# A helical minibinder on a HEAT repeat protein

The binder covered a mostly helical surface of a HEAT repeat domain-containing protein from Bacteroidales, where nonpolar side chains lay among acidic ones, with loops at the edges. The binder, 64 residues long, laid its first helix along this surface, with further contacts from its N-terminal loop and second helix.

Target sequence: MRKILQDKINMNDINKICIMTQGKENDHRKEELYQLTFDENDRVSFNALWALTHFDEANNPWLFQKHNELIDRVLAEKNETKRRLMLHLLLRQPFEEESLRSDFIDFCIAKITACSQPYAIRCYCMKLAYEQMKYYPELLKELRMALDMLEQEVLSPGLLSAKKQIMKKIKRSLGKFGK

Starting binder: QRRRLDIKELVVRVSARFAAALEAREYARRRRRRGKGSMSKATADAIQEDFFEEILAERLAELR

Predicted starting complex, target first:
């Protein structure tokens, strides 16, 4: 597996890796693939993360076992491409009220308004902030004000679309709280 | 493992983050009006972090 991931790979290679590794019968191969996401060779770790982002939804319970570890990794990661892929994996996971982490909420909030950050990371962090804050009207009101502030910027089409989507979700959620 | 979020402290922290973002943008606007030009995105984000640390420290002290 590692040898394949050392090279530049395409979507056909990703699909092949997913077939080999996902599914209940391939738990040892899933774990091997996951451990390769820690590889010191950035092409290996990037390709392993890229393959994980293409697992089907049936593997979400297995991926959720990595929830807290993935959060810790995102907070410490210096490689923005790997950070983006891990944020993508986290967006597939439920954020239950009882297990929320203030450090990850803070990370997501910091990225929403960080001008030097890639727009994809800002988009993911906007969505992840909502998924964590949706339980608390007070936090949703803060997020709404921050998204309103972004109207002063020229936003990429993707970031503008994410802002509009999350703003609709915020308004719907606040309506349910009667506020 | 379940842990109770301190929502009061978290609201203060989140509010301080967004207040800092606003301060940094206002600083950049004032700088442009004085003819200083634009600053790099990395510098703007560093200034925003400085505002955040200052605002957070002040608001956490008031909370206690």
């Amino acid at each position: 597996m590692r040898k394949i991931l050392q090279d530049k790979i395409n979507m056909n290679d990703i699909n092949k890796i997913c077939i080999m590794t996902q599914g209940k019968e391939n738990d040892h191969r899933k774990e091997e693939l996951y451990q390769l996401t820690f590889d010191e060779n950035d092409r290996v770790s990037f390709n392993a993360l890229w393959a994980l982002t293409h697992f089907d939804e049936a593997n979400n319970p297995w991926l959720f076992q990595k929830h807290n570890e993935l959060i810790d990794r995102v907070l410490a990661e210096k490689n923005e491409t790997k950070r983006r892929l891990m944020l993508h994996l986290l967006l597939r996971q439920p954020f239950e009220e009882e297990s929320l982490r203030s450090d990850f909420i803070d990370f997501c909030i910091a990225k929403i308004t960080a001008c030097s950050q890639p727009y994809a990371i800002r988009c993911y962090c906007m969505k992840l902030a909502y998924e964590q804050m949706k339980y608390y009207p007070e936090l949703l009101k803060e997020l709404r004000m921050a998204l309103d502030m972004l109207e002063q910027e020229v936003l990429s089409p993707g970031l503008l679309s994410a802002k509009k989507q999350i703003m609709k979700k915020i308004k719907r959620s606040l309506g349910k709280f009667g506020k | 493992q379940r842990r109770r979020l301190d929502i009061k402290e978290l609201v203060v922290r989140v509010s301080a983050r967004f207040a800092a973002a606003l301060e940094a943008r206002e600083y950049a606007r004032r700088r442009r009006r004085r003819g200083k030009g634009s600053m790099s995105k990395a510098t703007a984000d560093a200034i925003q972090e400085d505002f955040f640390e200052e605002i957070l420290a002040e608001r956490l002290a008031e909370l206690r």

All structures were modeled, and every verdict on binding is a prediction from the modeled interface, not a measurement. Each step was compared with the baseline, the best design up to that point. Mutations always refer to the binder.

## Step 1: R2V and L5I

In the binder's N-terminal loop, R2 grazed target E98, while L5 rested against L100, S102 and Y136. The variant ranked about level with the baseline, which stayed. V2 made no steady contact and I5 kept only L100, suggesting some tolerance in this loop.

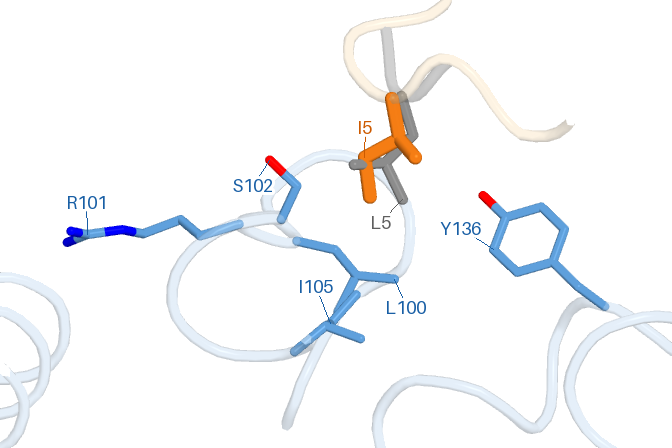
L5I beside target L100, S102 and Y136, with the old side chain gray, the new one orange and target residues blue. Throughout, dashed lines are the polar contacts of just the one model drawn; the text follows the consensus of the predictions, so the two can differ.

## Step 2: R3A and D45Q

Binder R3 had no steady partner; D45, on helix 2, touched target A114 and hydrogen-bonded to the C115 and S116 backbone and to S116 itself. The pair ranked lower. A3 remained unengaged, and Q45 touched A114 and S116 without hydrogen bonding. The short carboxylate probably fitted this loop better.

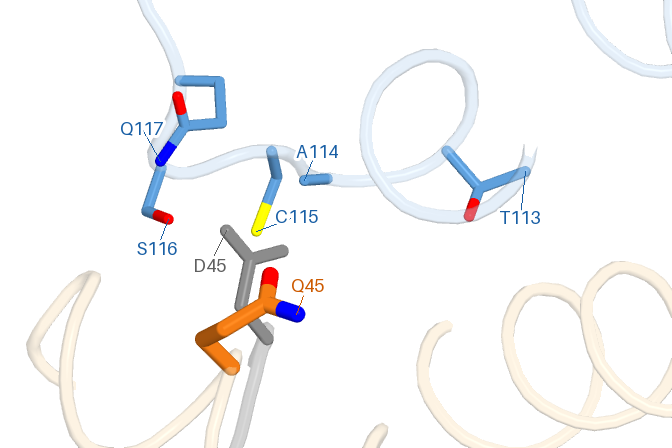
D45Q beside target A114, C115 and S116.

## Step 3: D45E and Q48M

Both mutations lay on helix 2, where D45 held the target loop and Q48 hydrogen-bonded to target T113. The design underperformed in silico. E45 bonded to Q117 instead, and M48 merely leaned on A114. Keeping the charge at position 45 did not preserve its bonds, so length seemed to matter.

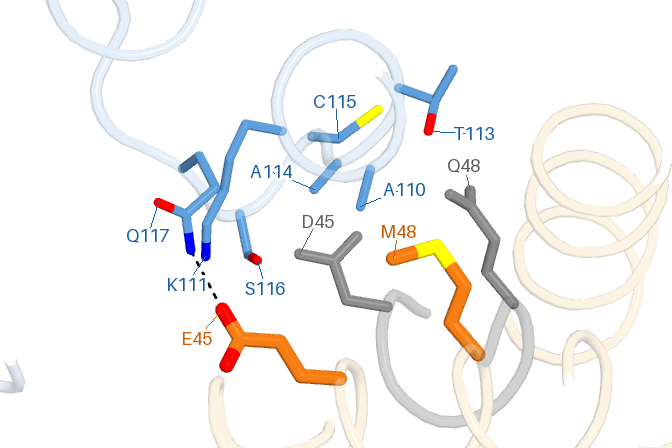
D45E and Q48M near target T113, A114, S116 and Q117.

## Step 4: S15G and Q48W

S15, on helix 1, brushed target E142, and Q48 bonded to T113. This variant came out far behind in the prediction. G15 still brushed E142, while W48 lay across A110, T113 and A114 without the hydrogen bond. Losing that bond may have hurt, as may glycine's tendency to destabilize helices.

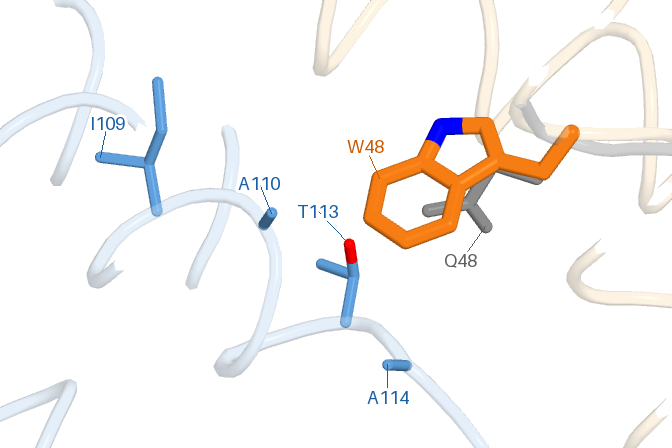
Q48W beside target A110, T113 and A114.

## Step 5: L10F and A21L

On helix 1, L10 nestled against target I105 and L139, and A21 against T113 and M149. The design ranked far lower, and no reliable bound arrangement emerged. Either larger side chain might have crowded a close-fitting face, but there were no dependable contacts to confirm this.

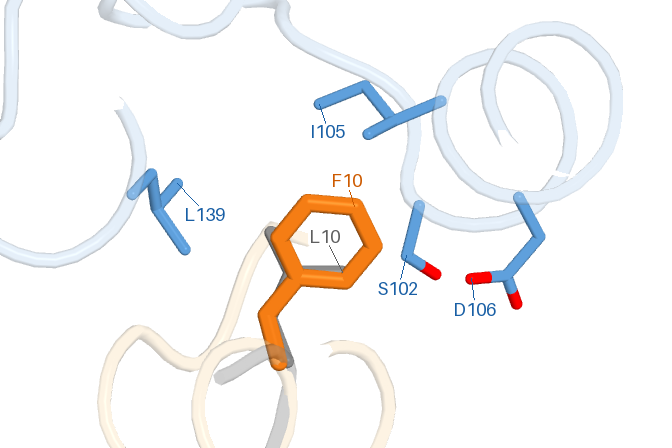
L10F with target I105, D106 and L139.

## Step 6: I7K and F18S

Binder I7 touched target Y136, and F18, midway along helix 1, contacted I109, T113, E142, L143 and A146. The prediction was essentially unchanged, and the baseline stood. K7 kept Y136 and formed a salt bridge with E138, while S18 hydrogen-bonded to E142. These polar contacts may have offset the missing ring.

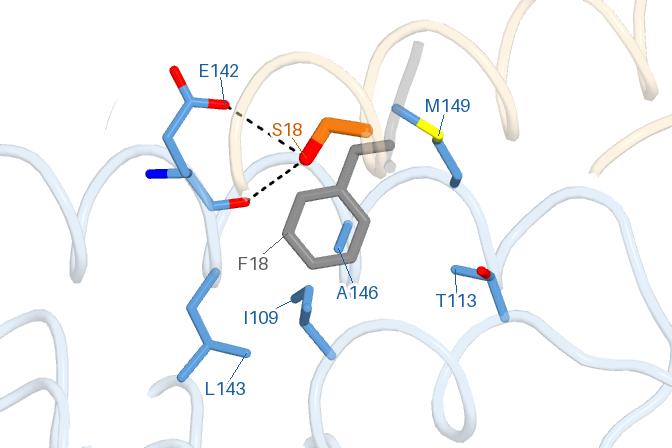
F18S among target I109, T113, E142 and A146.

## Step 7: I7L and R25F

I7 lay against target Y136. Farther along helix 1, R25 formed a salt bridge with E153, bonded to the T113 backbone and touched M149, despite the nearby positive R122. The mutations were expected to hurt badly. L7 kept Y136 and added L139, but F25 touched only Q152, and binder R17 lost its salt bridge to D106. The loss of arginine's polar contacts seemed the likelier cause.

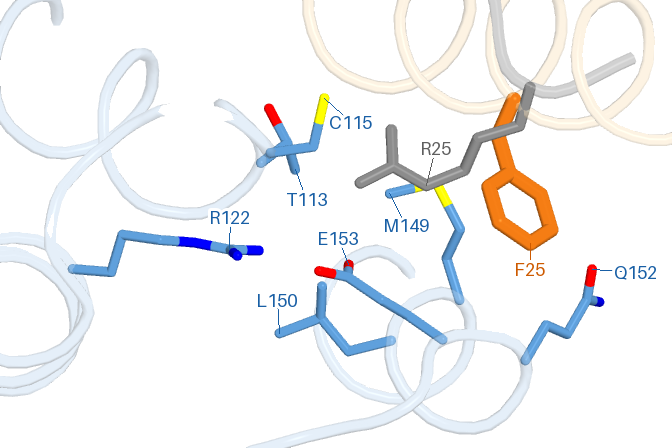
R25F near target M149, Q152 and E153.

## Step 8: Q1L and F18T

Q1, at the binder's tip, had no steady contact, while F18 spread between target I109, T113, E142, L143 and A146. The variant outperformed the baseline in silico and replaced it, carrying both mutations forward. L1 found no steady partner, and T18 only skimmed E142, M145, A146 and M149. Elsewhere, binder V11 reached E142 and Q48 bonded to the T113 backbone. The contacts did not clearly explain the gain, although the aromatic ring again appeared dispensable.

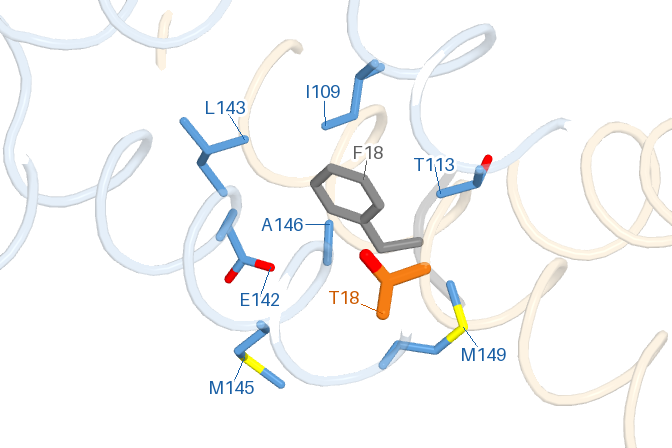
F18T near target E142, M145, A146 and M149.

## Step 9: K41R and A42V

On helix 2, K41 rested on target C115 and S116, and A42 grazed S116. The design ranked about the same and was not adopted. R41 kept both contacts and added a hydrogen bond to the C115 backbone, while V42 remained peripheral. Either long, basic side chain apparently suited position 41.

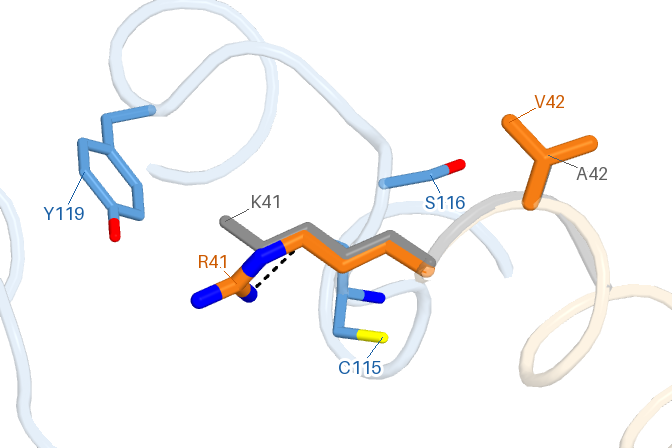
K41R and A42V beside target C115 and S116.

## Step 10: L5W and S15K

Binder L5 sat against target L100, S102 and Y136, whereas S15 scarcely reached E142. The pair ranked far below the baseline. W5 had no steady contact, and K15 lay against E142 without a salt bridge. Tryptophan may have been too large for a site that had accepted isoleucine, though the lysine could also have contributed.

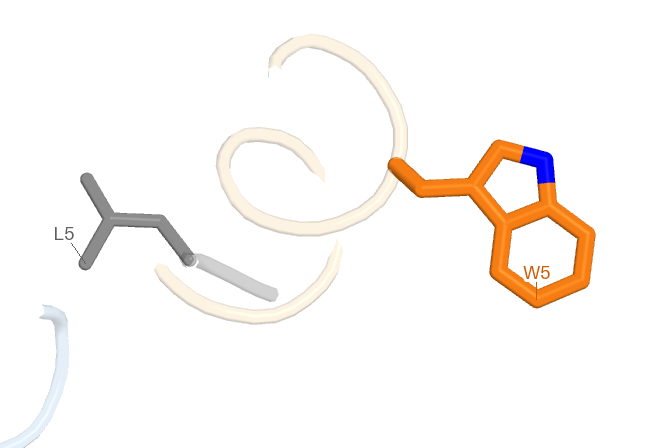
L5W, with the old binder laid onto the new pose and no target residue close enough to draw.

## Step 11: R13Y and V14I

On helix 1, R13 touched target D106, and V14 touched I109, M133 and E142. The variant came out ahead in the prediction and became the baseline. Y13 stayed on D106, while I14 contacted D106, I109 and E142. Binder L1 also settled onto S102, D103 and D106, although V11 lost E138 and L139. Closer packing around D106 may have helped, but neither mutation was tested alone.

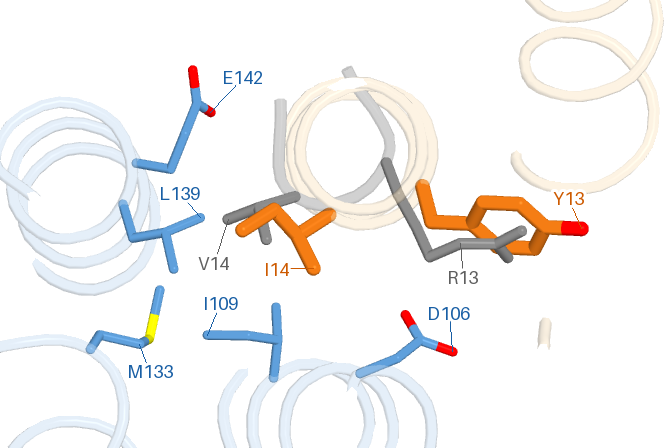
R13Y and V14I around target D106, I109 and E142.

## Step 12: R17H and R25L

Both arginines of helix 1 formed salt bridges: R17 with target D106, while touching I109 and A110, and R25 with E153, while touching M149. Replacing them was expected to hurt greatly, and the binder could not be placed with confidence. Leucine is uncharged and histidine short and mostly neutral, so probably neither could sustain these pairings.

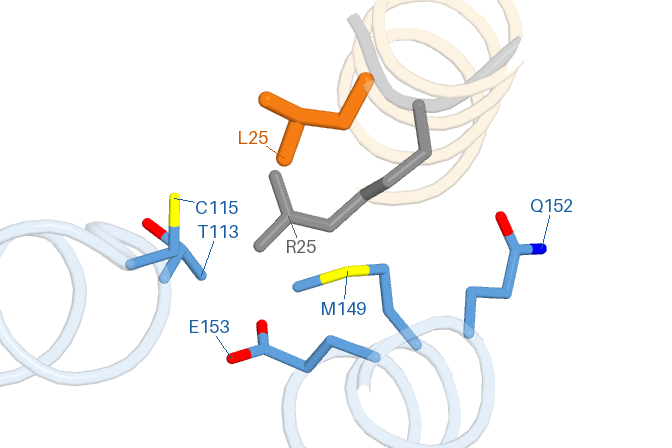
R25L near target M149 and E153, with the variant laid onto the earlier design's pose.

## Step 13: R2S and R3K

In the baseline's loop, R2 and R3 made backbone hydrogen bonds to target D103 and S102, respectively; R3 also paired with D72 and touched the like-charged R101. The variant performed comparably in silico, leaving the baseline in place. S2 kept its backbone bond, K3 kept D72 and R101, and R4 took over the S102 bond. Backbone pairing and conserved charge plausibly absorbed the changes.

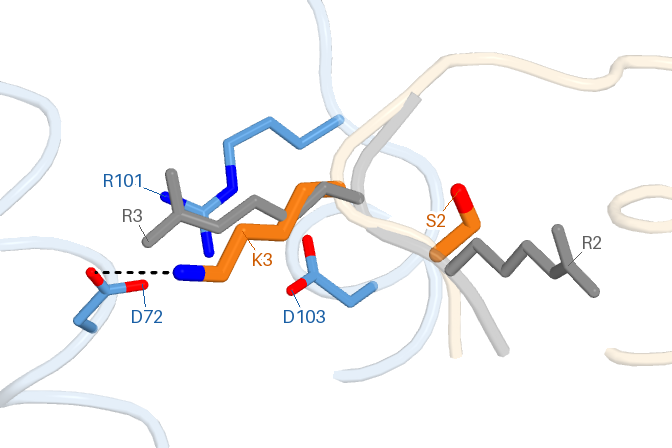
R2S and R3K beside target D72, R101 and D103.

## Step 14: R17Q and L22F

Binder R17 paired with target D106, and L22, also on helix 1, touched M149. The design underperformed by a wide margin in silico. Q17 retained I109 and A110 but lost D106, F22 shifted to Q152, and binder L1 lost its contacts. The missing salt bridge was a plausible cause.

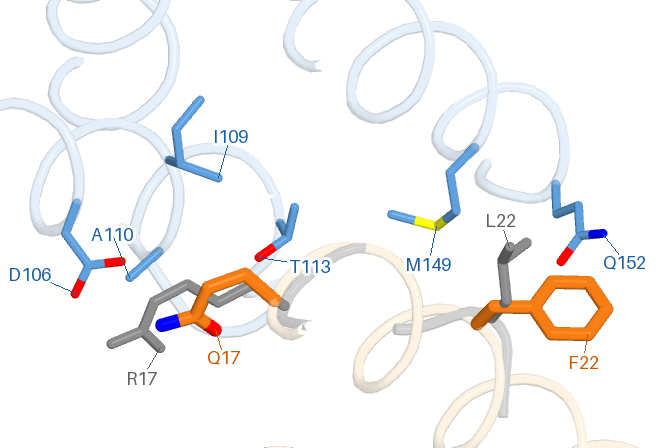
R17Q and L22F near target D106, I109, M149 and Q152.

## Step 15: D6N and L22W

D6, in the loop, bonded through its backbone to target S102, and L22 lay on M149. The prediction showed little difference, so the baseline remained. N6 preserved the bond, and W22 reached both M149 and Q152. This tolerance of bulk at position 22 pointed toward R17Q as the main liability in step 14.

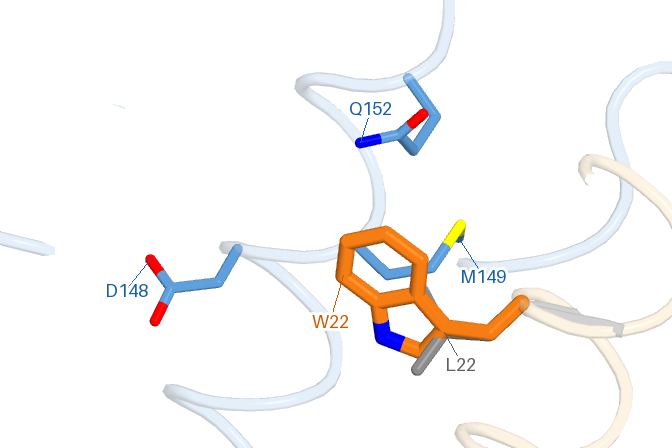
L22W beside target M149 and Q152.

## Step 16: I7K and R17H

Binder I7 now contacted target Y136, E138 and L139, while R17 bridged to D106. The pair fell far behind in the prediction, with no trustworthy docked structure. Since I7K had been tolerated in step 6, albeit in a different background, R17H was the stronger suspect.

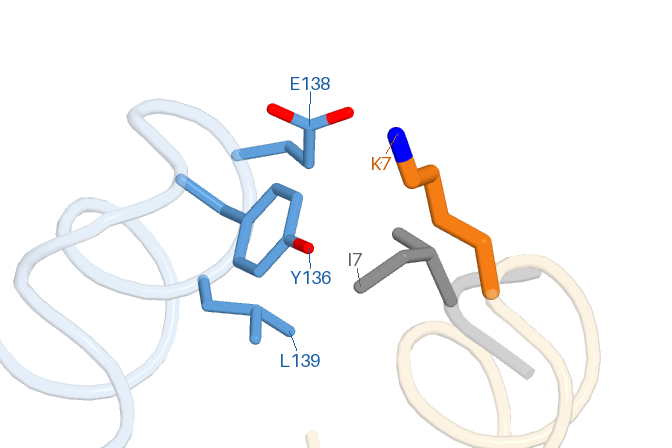
I7K near target Y136, E138 and L139, with the variant laid onto the earlier design's pose.

## The resulting design

The best design came from step 11 and carried Q1L, R13Y, V14I and F18T. It ranked higher than the starting binder, with a confidently predicted interface.

Final binder: LRRRLDIKELVVYISARTAAALEAREYARRRRRRGKGSMSKATADAIQEDFFEEILAERLAELR

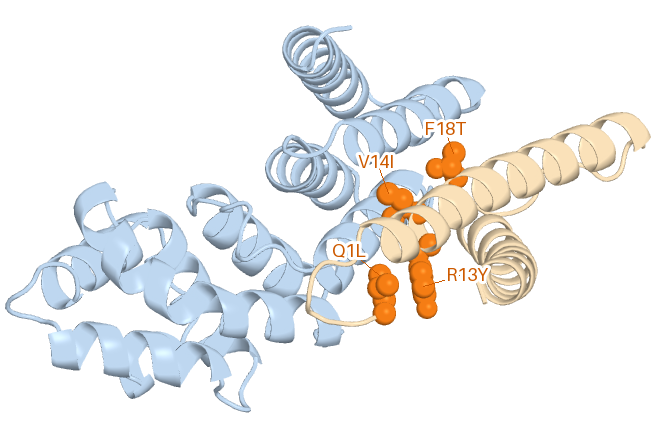
The whole complex, with the target pale blue, the binder pale orange and side chains that differ from the start as orange spheres.

## What the predictions favored

The predictions favored a helix with aliphatic side chains at binder positions 10 and 14, facing target I105, I109 and L139, and arginines at 17 and 25 to pair with D106 and E153. Every variant lacking either arginine ranked far lower. On helix 2, they favored the short D45 against target C115 and S116, and the hydrogen-bonding Q48 at T113.

Small, polar T18 and leucine at position 1 advanced together, as did Y13 and I14, so credit belonged to the pairs. Positions 2, 6, 22 and 41 tolerated some substitutions. Beyond removing the salt bridges, the changes to avoid were lengthening D45, making Q48 hydrophobic, and adding bulk at 5, 10 or 21, although each was tested only alongside another mutation.